Nanobody mutations at the surface of a putative aldolase

An aspartate near the N-terminus, flanked in the site by a leucine, is the most distinctive residue on the chosen surface of the target, a putative 4-hydroxy-4-methyl-2-oxoglutarate aldolase from Pseudomonadota. The binder is a nanobody (VHH) of 116 residues. All structures and binding effects described here are computed, and none is measured.

Target sequence: MNLDQYKNLLATDVSDAQGEGFAMDIAIKSLLTPAPRMMGIAFTVKCENRSNTYLHDAIYSAPKGSIIVAETDGADYAVAGGNVCAVAQQNGIAGFVIDGVIRDLGEIRNLNFPVYALGAFPKPGGKSDDGQSQVEITCGGVTVNTGDLIVADEEGVVVVPQADIETVMQKALSKLAEADAQSLAEWREGHEAKIKEILGK

Starting nanobody: QVQLQESGGGLVQAGGSLRLSCAASGNVTKLIGMGWYRQAPGKEREFVAGIIGENTFYADSVKGRFTISRDNAKNTVYLQMNSLKPEDTAVYYCAARQSLHSGYYWGQGTQVTVSS

Structure prediction before any mutation:
Amino acid sequence: MNLDQYKNLLATDVSDAQGEGFAMDIAIKSLLTPAPRMMGIAFTVKCENRSNTYLHDAIYSAPKGSIIVAETDGADYAVAGGNVCAVAQQNGIAGFVIDGVIRDLGEIRNLNFPVYALGAFPKPGGKSDDGQSQVEITCGGVTVNTGDLIVADEEGVVVVPQADIETVMQKALSKLAEADAQSLAEWREGHEAKIKEILGK
Amino acid sequence: QVQLQESGGGLVQAGGSLRLSCAASGNVTKLIGMGWYRQAPGKEREFVAGIIGENTFYADSVKGRFTISRDNAKNTVYLQMNSLKPEDTAVYYCAARQSLHSGYYWGQGTQVTVSS
């Protein structure tokens, strides 16, 4: 499977090819400005009992180029900070997608390390052995498994199930290859007529 | 600034074959996709075939009969048109884009006429 063709696809291109149910909740947003585009294979983490241990372990366990995708059990504890992001970056992790919060935004911005999350919170999580990795999770209302493809940009985060990676790529590229080469004026004329027809005007 | 030059059009009998070529020049290092559209008299321009990277795409009406290919060294795209039908009669335009979300550069078109 060659993922190079996904590098030219926007999250909206991927979403159009998949249909409903694969775009994460709008609350999951880039903590960098402007939002960096990132893409990679998901390595899933489930943080439990307010412990950040499994996300911290994942920065050492996940293959290079992975995106660590974390489910957490609350937005009242940070699961990563500046040093965790710095080490993740050194280890070749492409970024984080966290259904939860982080801290040390200034350091993370200076690293230019992609993080999509609910936001920031100053209190860190604990270090119990609660949690799991490489299990099915829910992140931003979307089911994610290790091996799924993550595509994220300023429009949001989409998940491509592992089994669908080739098919979704081909559908997205086909739609773009077939895209109407209309001028804005040509598009406007058709669009106005279509809207009027829908509204009975 | 990208310029496209089509060639290979002409008159052919139904069931015959033609090979269209489109050479790109100018700022070609950033082209991401190339393809072919056609326009028959009195009809809207329609997609025929496209190539993005290593992936090829075809309109349903030409699948199995037409093959698009690309010579990256020459910045040239080809359309092999087999089993031609009178319905394939049209002006064929080469198109190229520097982004999947940009406008197209267009060639001047080449006439293909398929006689019954």

Numbering is sequential along each chain and follows no antibody scheme. The aspartate is Asp13, and the site also takes in Gln5 to Leu10, a helix carrying Gln170 to Glu178, and the loop that follows.

In the starting model, the binder's CDR1 residue Ile32 rests on target Asn8. In CDR2, Ile52, Asn55 and Phe57 gather around target Leu173. In CDR3, Arg97, Leu100, His101 and Tyr104 reach target Asn8, Leu10, Asp13, Leu176 and Ala181. Framework residues Tyr37, Phe47 and Trp106 meet the end of the helix and the loop. Each candidate carries mutations in the binder and is compared with the parent sequence, the best design up to that point.

Candidate 1 combines N55F, F57N and H101K, and predicted binding moves sharply downward. In the parent, Asn55 touches target Leu173, Phe57 covers Leu173, Ser174 and Ala177, and His101 lies on Leu10 while hydrogen bonding to Asp13. The variant has no reliable placement. Moving the aromatic ring to position 55 and offering Asp13 a lysine apparently fails to replace these contacts.

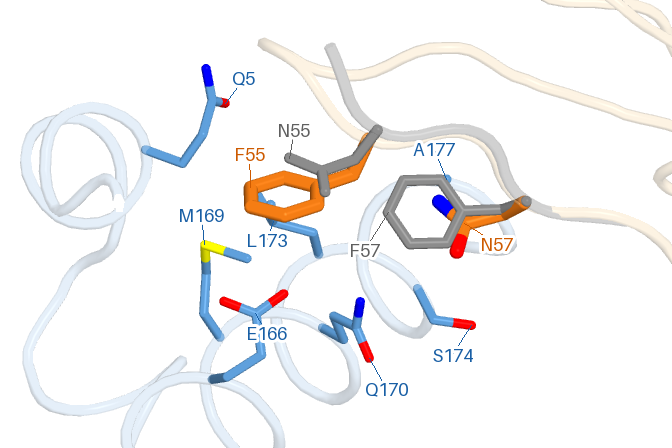
F57N and N55F overlaid on the parent pose near target Gln170, Leu173, Ser174 and Ala177, with old side chains gray, new ones orange and target residues blue. Dashes in these pictures mark polar contacts in a single prediction; a bond that most other predictions lack is treated as absent in the text.

For candidate 2, G53S with H101L, predicted affinity is severely compromised. Gly53 only grazes target Gln5, so the larger loss is probably at His101: leucine could cover target Leu10 but cannot hydrogen bond to Asp13. No dependable model of the complex confirms this.

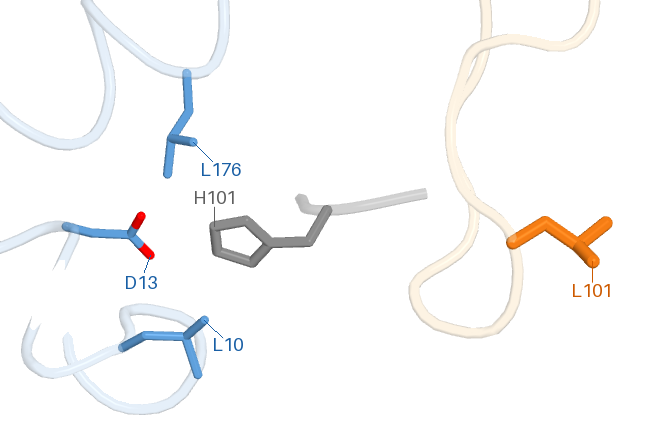
H101L overlaid on the parent pose beside target Leu10, Asp13 and Leu176.

With I32T and I52V in candidate 3, the complex is predicted to form less readily. The parent's Ile32 packs against target Asn8, and its Ile52 against Leu173 and Ala177. Both replacements are smaller and may leave these surfaces poorly covered, although the variant's position is too uncertain to tell.

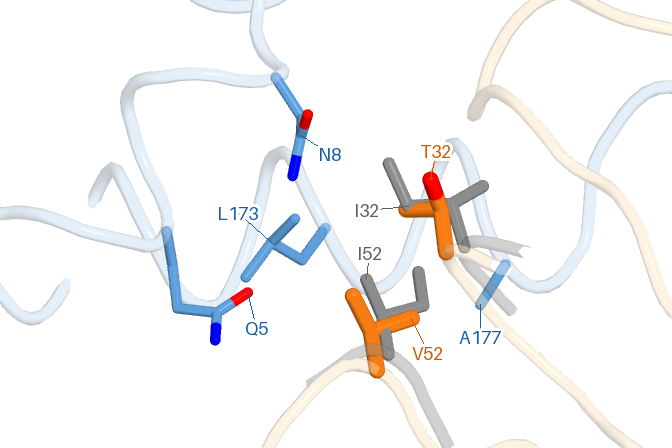
I52V and I32T with target Asn8, Leu173 and Ala177.

With I52T and H101Y in candidate 4, the modelled association seems to deteriorate greatly, and no clear binding mode emerges. Threonine brings a hydroxyl to the nonpolar patch of target Leu173 and Ala177. Tyrosine keeps a ring at position 101, but its polar group sits farther out and may miss target Asp13.

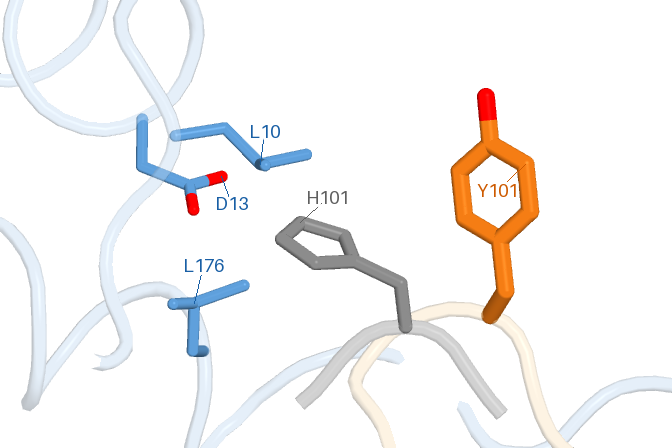
H101Y overlaid on the parent pose beside target Leu10, Asp13 and Leu176.

The complex of candidate 5, bearing F57V and Y58R, is predicted to be far looser than the parent's. Tyr58 hardly reaches target Glu178, whereas Phe57 spans a turn of the helix from Leu173 to Ala177. Valine is probably too small to do the same, and any attraction between arginine and Glu178 is not enough to give a settled pose.

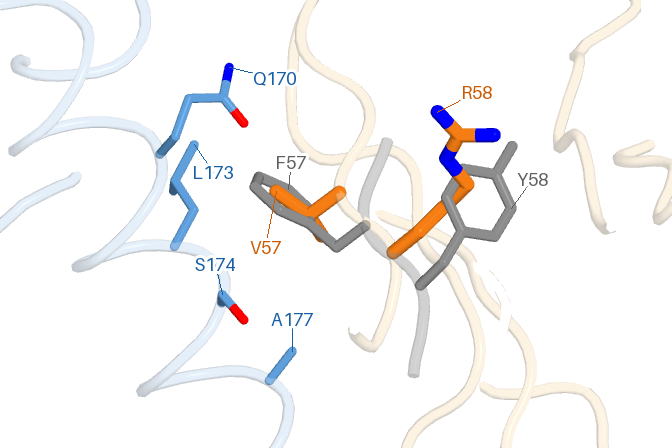
F57V and Y58R with target Leu173, Ser174 and Ala177.

Candidate 6 introduces G53R, Y58W and Y104D, and computed binding falls steeply. The first two mutations put bulky side chains where the parent only brushes target Gln5 and Glu178. The third replaces a ring lying on target Ala181 with a charge poorly suited to a methyl group. The variant cannot be placed reliably, so the cause is unresolved.

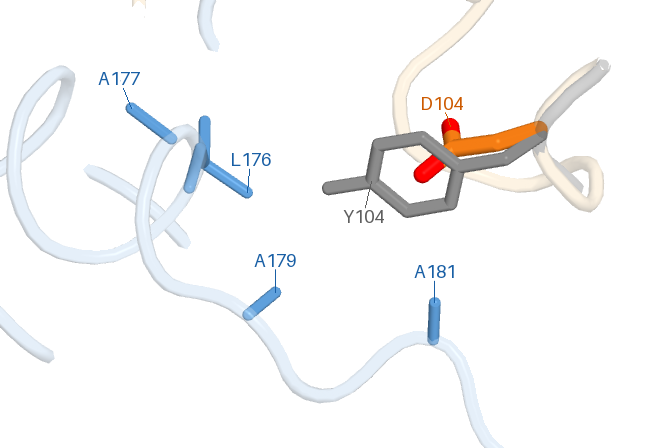
Y104D overlaid on the parent pose near target Leu176, Ala179 and Ala181.

For candidate 7, G53E with G103P, predicted affinity is improved. Glu53 lightly touches target Gln5 and Asn8, and position 103 makes no lasting contact before or after. The binder's Asn55, however, gains a hydrogen bond to Gln5. Replacing glycines may steady the two loops, though neither mutation is tested alone. This candidate becomes the parent sequence.

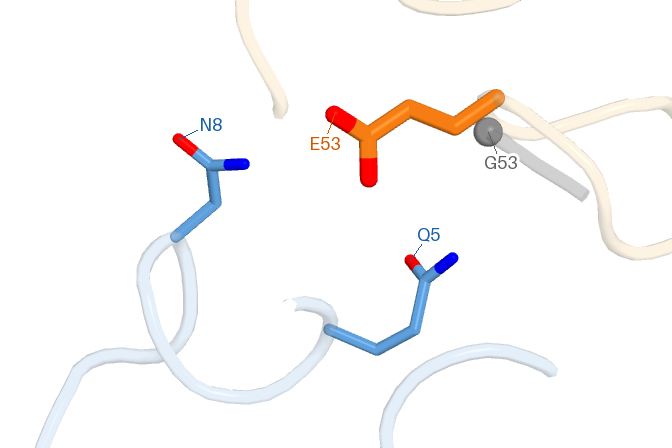
G53E with target Gln5 and Asn8.

After H101F and Y104L in candidate 8, the complex is expected to form much less readily, and its geometry is undefined. In the current parent, His101 packs against target Leu10 and Asp13 and hydrogen bonds to the latter. Tyr104 bonds to the backbone of target Leu176 and Ala179 and rests on Ala181. Neither new side chain can form hydrogen bonds, which may explain the loss.

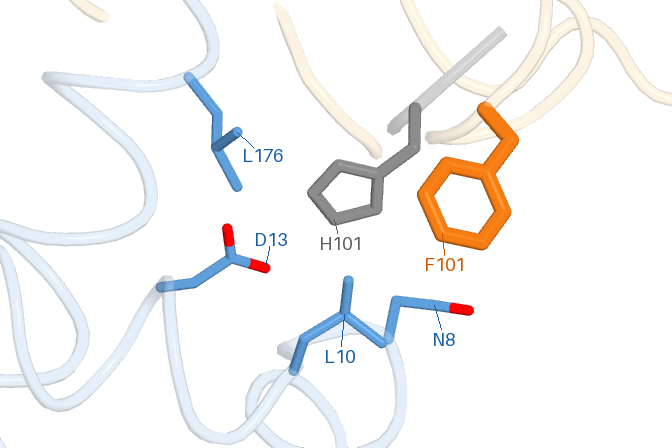
H101F overlaid on the parent pose among target Asn8, Leu10, Asp13 and Leu176.

With E54Y, N55D and F57L in candidate 9, the predicted association deteriorates markedly. Glu54 is peripheral, just reaching target Gln5, but Asn55 now hydrogen bonds to Gln5 and Gln170. Aspartate lacks the amide's hydrogen bond donor, and leucine lacks the flat face that Phe57 lays on the helix. Either could matter, as the model offers no trustworthy new contacts.

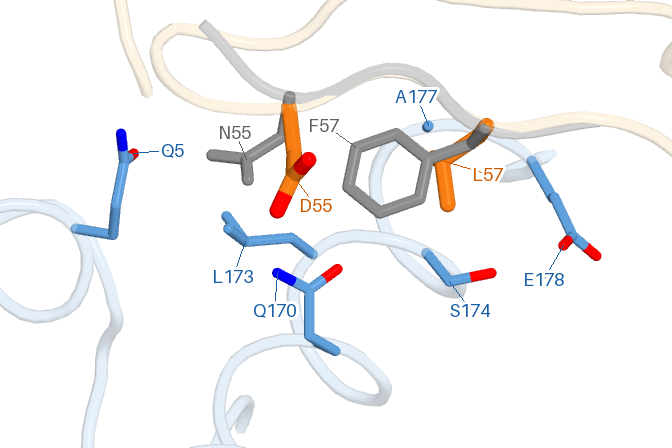
N55D and F57L overlaid on the parent pose near target Gln5, Gln170, Leu173, Ser174 and Ala177.

The complex of candidate 10, bearing K30N and G33Q in CDR1, is likely tighter than the parent's in the prediction. Position 30 stays clear of the target. Gln33 extends just to target Leu176 and Ala177, where glycine made no steady contact, and framework Arg45 gains a salt bridge to target Asp180. An amide plausibly suits the exposed backbone at the end of a helix, but the gain belongs to the pair. Both mutations are carried forward.

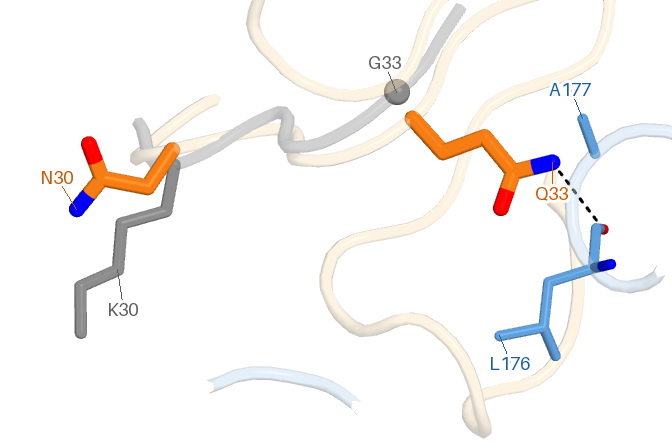
G33Q and K30N with target Leu176 and Ala177.

Candidate 11 pairs H101E with Y104W, and the predicted direction of binding is strongly downward. Glutamate would place a negative charge beside target Asp13, where histidine made a hydrogen bond. Tryptophan lacks the hydroxyl available to Tyr104 for bonding to the backbone of target Ala179. Repulsion is a reasonable inference, though no credible pose is available to show it.

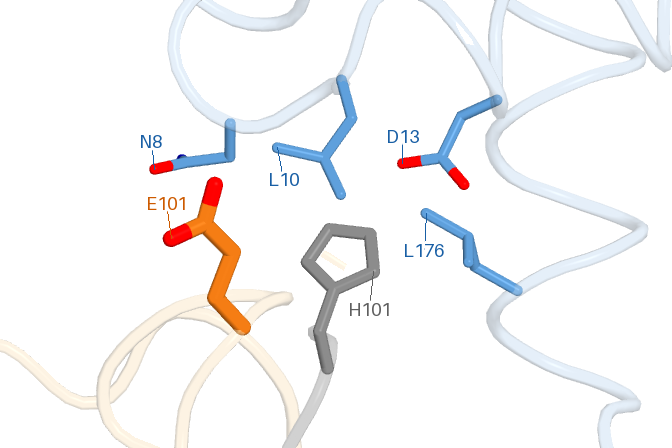
H101E with target Asn8, Leu10, Asp13 and Leu176.

For candidate 12, with I32V, Q33N and L100Q, computed affinity is heavily compromised and the binder finds no consistent position. The first two mutations shorten side chains that reach target Asn8 and the helix end. L100Q makes polar a residue packed between target Asn8 and Leu176, where a hydrocarbon side chain probably fits better.

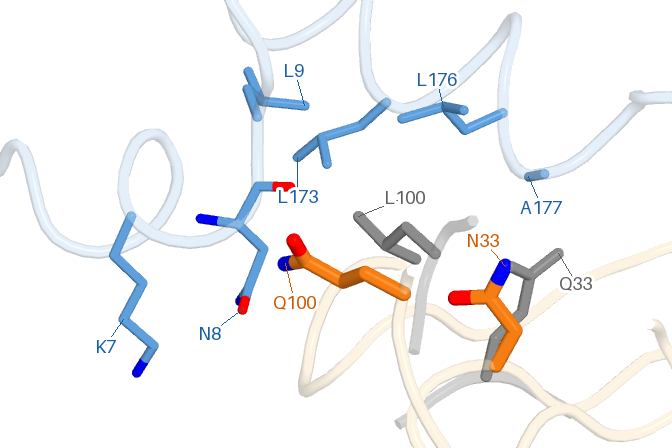
L100Q and Q33N overlaid on the parent pose near target Asn8, Leu176 and Ala177.

With N55R, F57S and Y104R in candidate 13, the complex is predicted to form far less readily. Serine gives up most of Phe57's cover of the helix. Long, charged arginines replace Asn55, bonded to target Gln5, and Tyr104, which meets Ala179 and Ala181. The nearby target Asp180 apparently offers no rescue, and the arrangement remains uncertain.

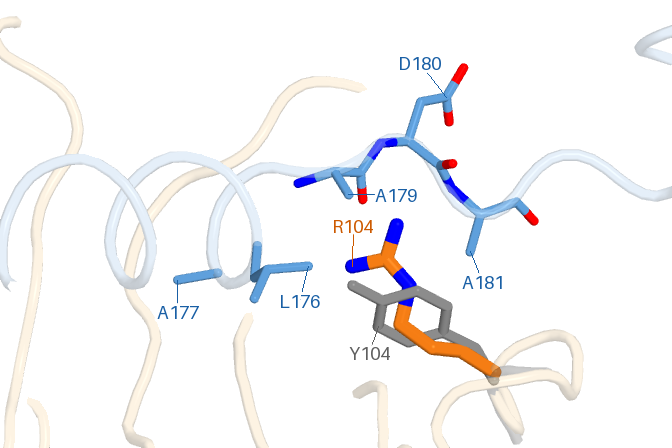
Y104R overlaid on the parent pose near target Ala179, Asp180 and Ala181.

With T56K, S99D and Y104L in candidate 14, the modelled association seems to improve. Positions 56 and 99 have no steady target contact in either form. Leu104 only skims target Ala179, giving up the tyrosine's hydrogen bond and its packing on Ala181. The binder's Arg45 also loses its salt bridge, while Ile52 gains packing on target Leu176. These contacts do not readily explain the gain. Tyr104 is evidently dispensable here, which points to H101F as the likelier problem in candidate 8. All three mutations enter the parent sequence.

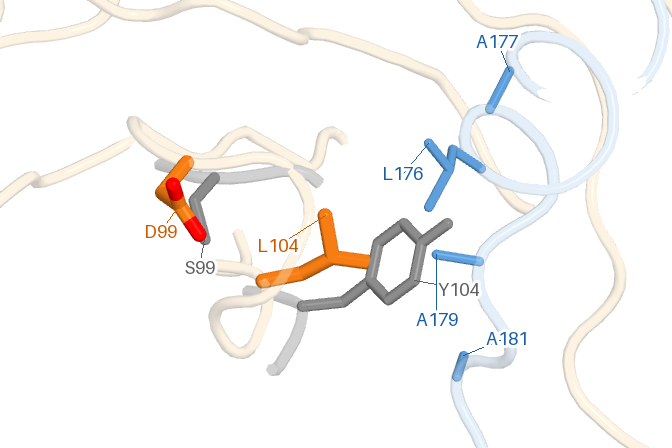
Y104L and S99D with target Leu176, Ala177, Ala179 and Ala181.

The complex of candidate 15, bearing I32T and E53D, is predicted to be about as tight as the parent's. Thr32 retains only a light touch on target Asn8. Glu53 forms a salt bridge with target Lys7 in this parent, and the shorter aspartate merely brushes Gln5, Lys7 and Asn8. Both contacts therefore appear negotiable, and I52V becomes the likelier cause in candidate 3, although the background differs. The parent is retained.

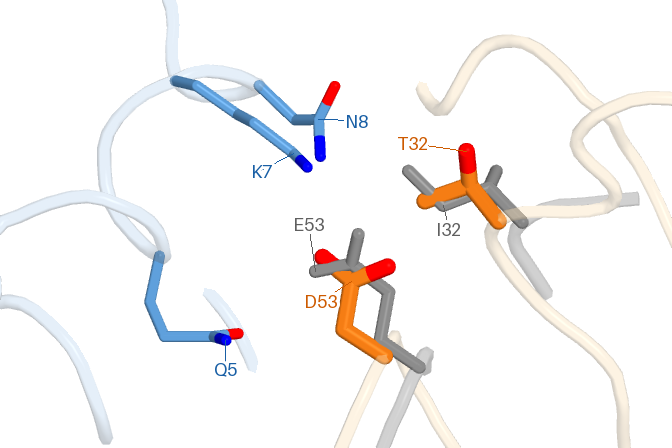
E53D and I32T with target Gln5, Lys7 and Asn8.

Candidate 16 carries N55G, R97H and L100F, and expected binding drops sharply. Glycine removes the amide that bonds to target Gln5 and Gln170. Histidine is probably too short to reproduce Arg97's hydrogen bond to the Leu176 backbone, and phenylalanine may crowd the space between Asn8 and Leu176. Without a reliable pose, these effects cannot be separated.

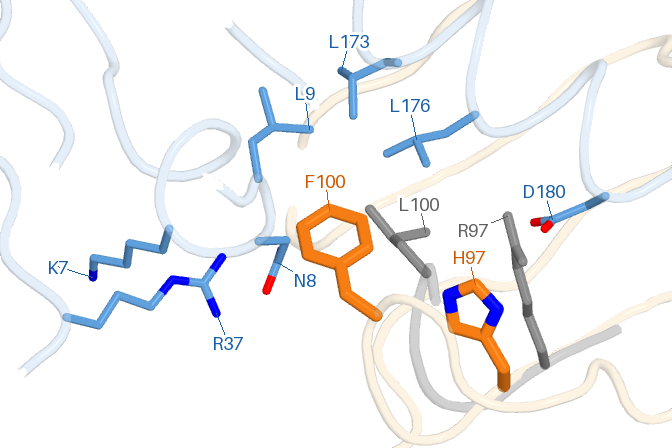
L100F and R97H with target Asn8, Leu173, Leu176 and Asp180.

For candidate 17, I52H with E53Y, predicted affinity is greatly reduced and no stable placement is found. Ile52 sits against target Leu173, Leu176 and Ala177, a nonpolar surface ill suited to a polar ring. Tyrosine also removes the salt bridge to target Lys7, but candidate 15 tolerates that loss, so the histidine or the tyrosine's bulk is the more probable cause.

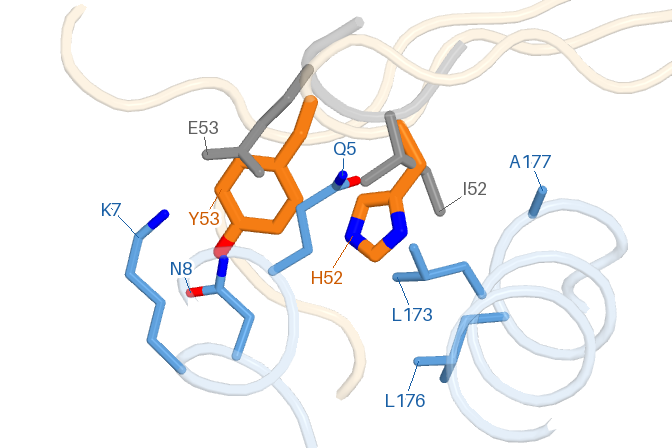
I52H and E53Y overlaid on the parent pose near target Lys7, Leu173, Leu176 and Ala177.

After N55L and L100I in candidate 18, the complex is computed to form much less readily. Leu55 exchanges hydrogen bonds with target Gln5 and Gln170 for packing on Gln5, Met169 and Leu173. Ile100 keeps Asn8 but shifts from Leu176 to Leu9. The binder's Tyr37 gains packing on Ala177, while Ile32 loses Asn8 and Ile52 loses Leu176 and Ala177. The new nonpolar contacts seem to come at the expense of the central fit.

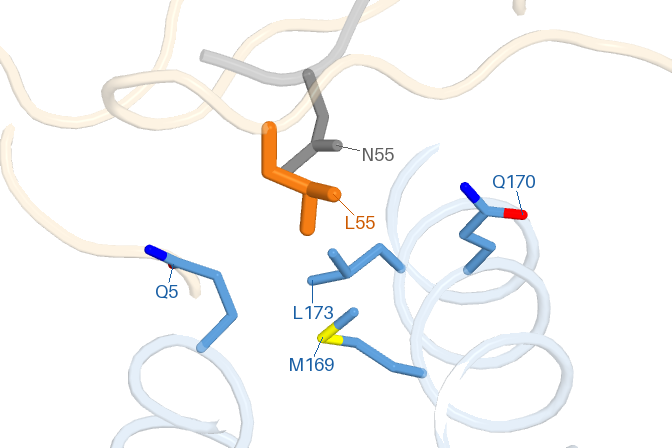
N55L with target Gln5, Met169, Gln170 and Leu173.

Candidate 14 is the best design overall, carrying K30N, G33Q, G53E, T56K, S99D, G103P and Y104L. It is predicted to bind far better than the starting nanobody, with moderate confidence in the modelled interface.

Final nanobody: QVQLQESGGGLVQAGGSLRLSCAASGNVTNLIQMGWYRQAPGKEREFVAGIIEENKFYADSVKGRFTISRDNAKNTVYLQMNSLKPEDTAVYYCAARQDLHSPLYWGQGTQVTVSS

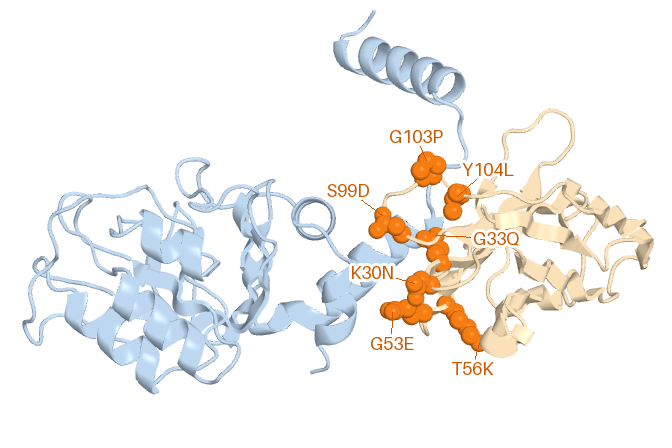
The final complex, with the target pale blue, the binder pale orange and side chains that differ from the start as orange spheres.

Against this target, the predictions favor nonpolar cover of the helix face at Leu173, Leu176 and Ala177, supplied by the binder's Ile52, aromatic Phe57 and Leu100. Framework Phe47 extends that cover to Glu178, and Tyr37 and Trp106 rest on Ala181. Around this core they favor well-placed hydrogen bonding groups: His101 at target Asp13, Asn55 at Gln5 and Gln170, and Gln33, Arg97 and Tyr37 at the backbone where the helix ends. Glu53 complements target Lys7, although positions 32, 53 and 104 each tolerate some change.

The predictions argue against smaller or polar residues at positions 52 and 57, reshaping Leu100, replacing the Asn55 amide, and any tested substitute for His101. Because every candidate combines mutations, these preferences are inferred from recurring patterns. All the predicted gains come from mutations at the rim or outside the interface that leave those central residues in place.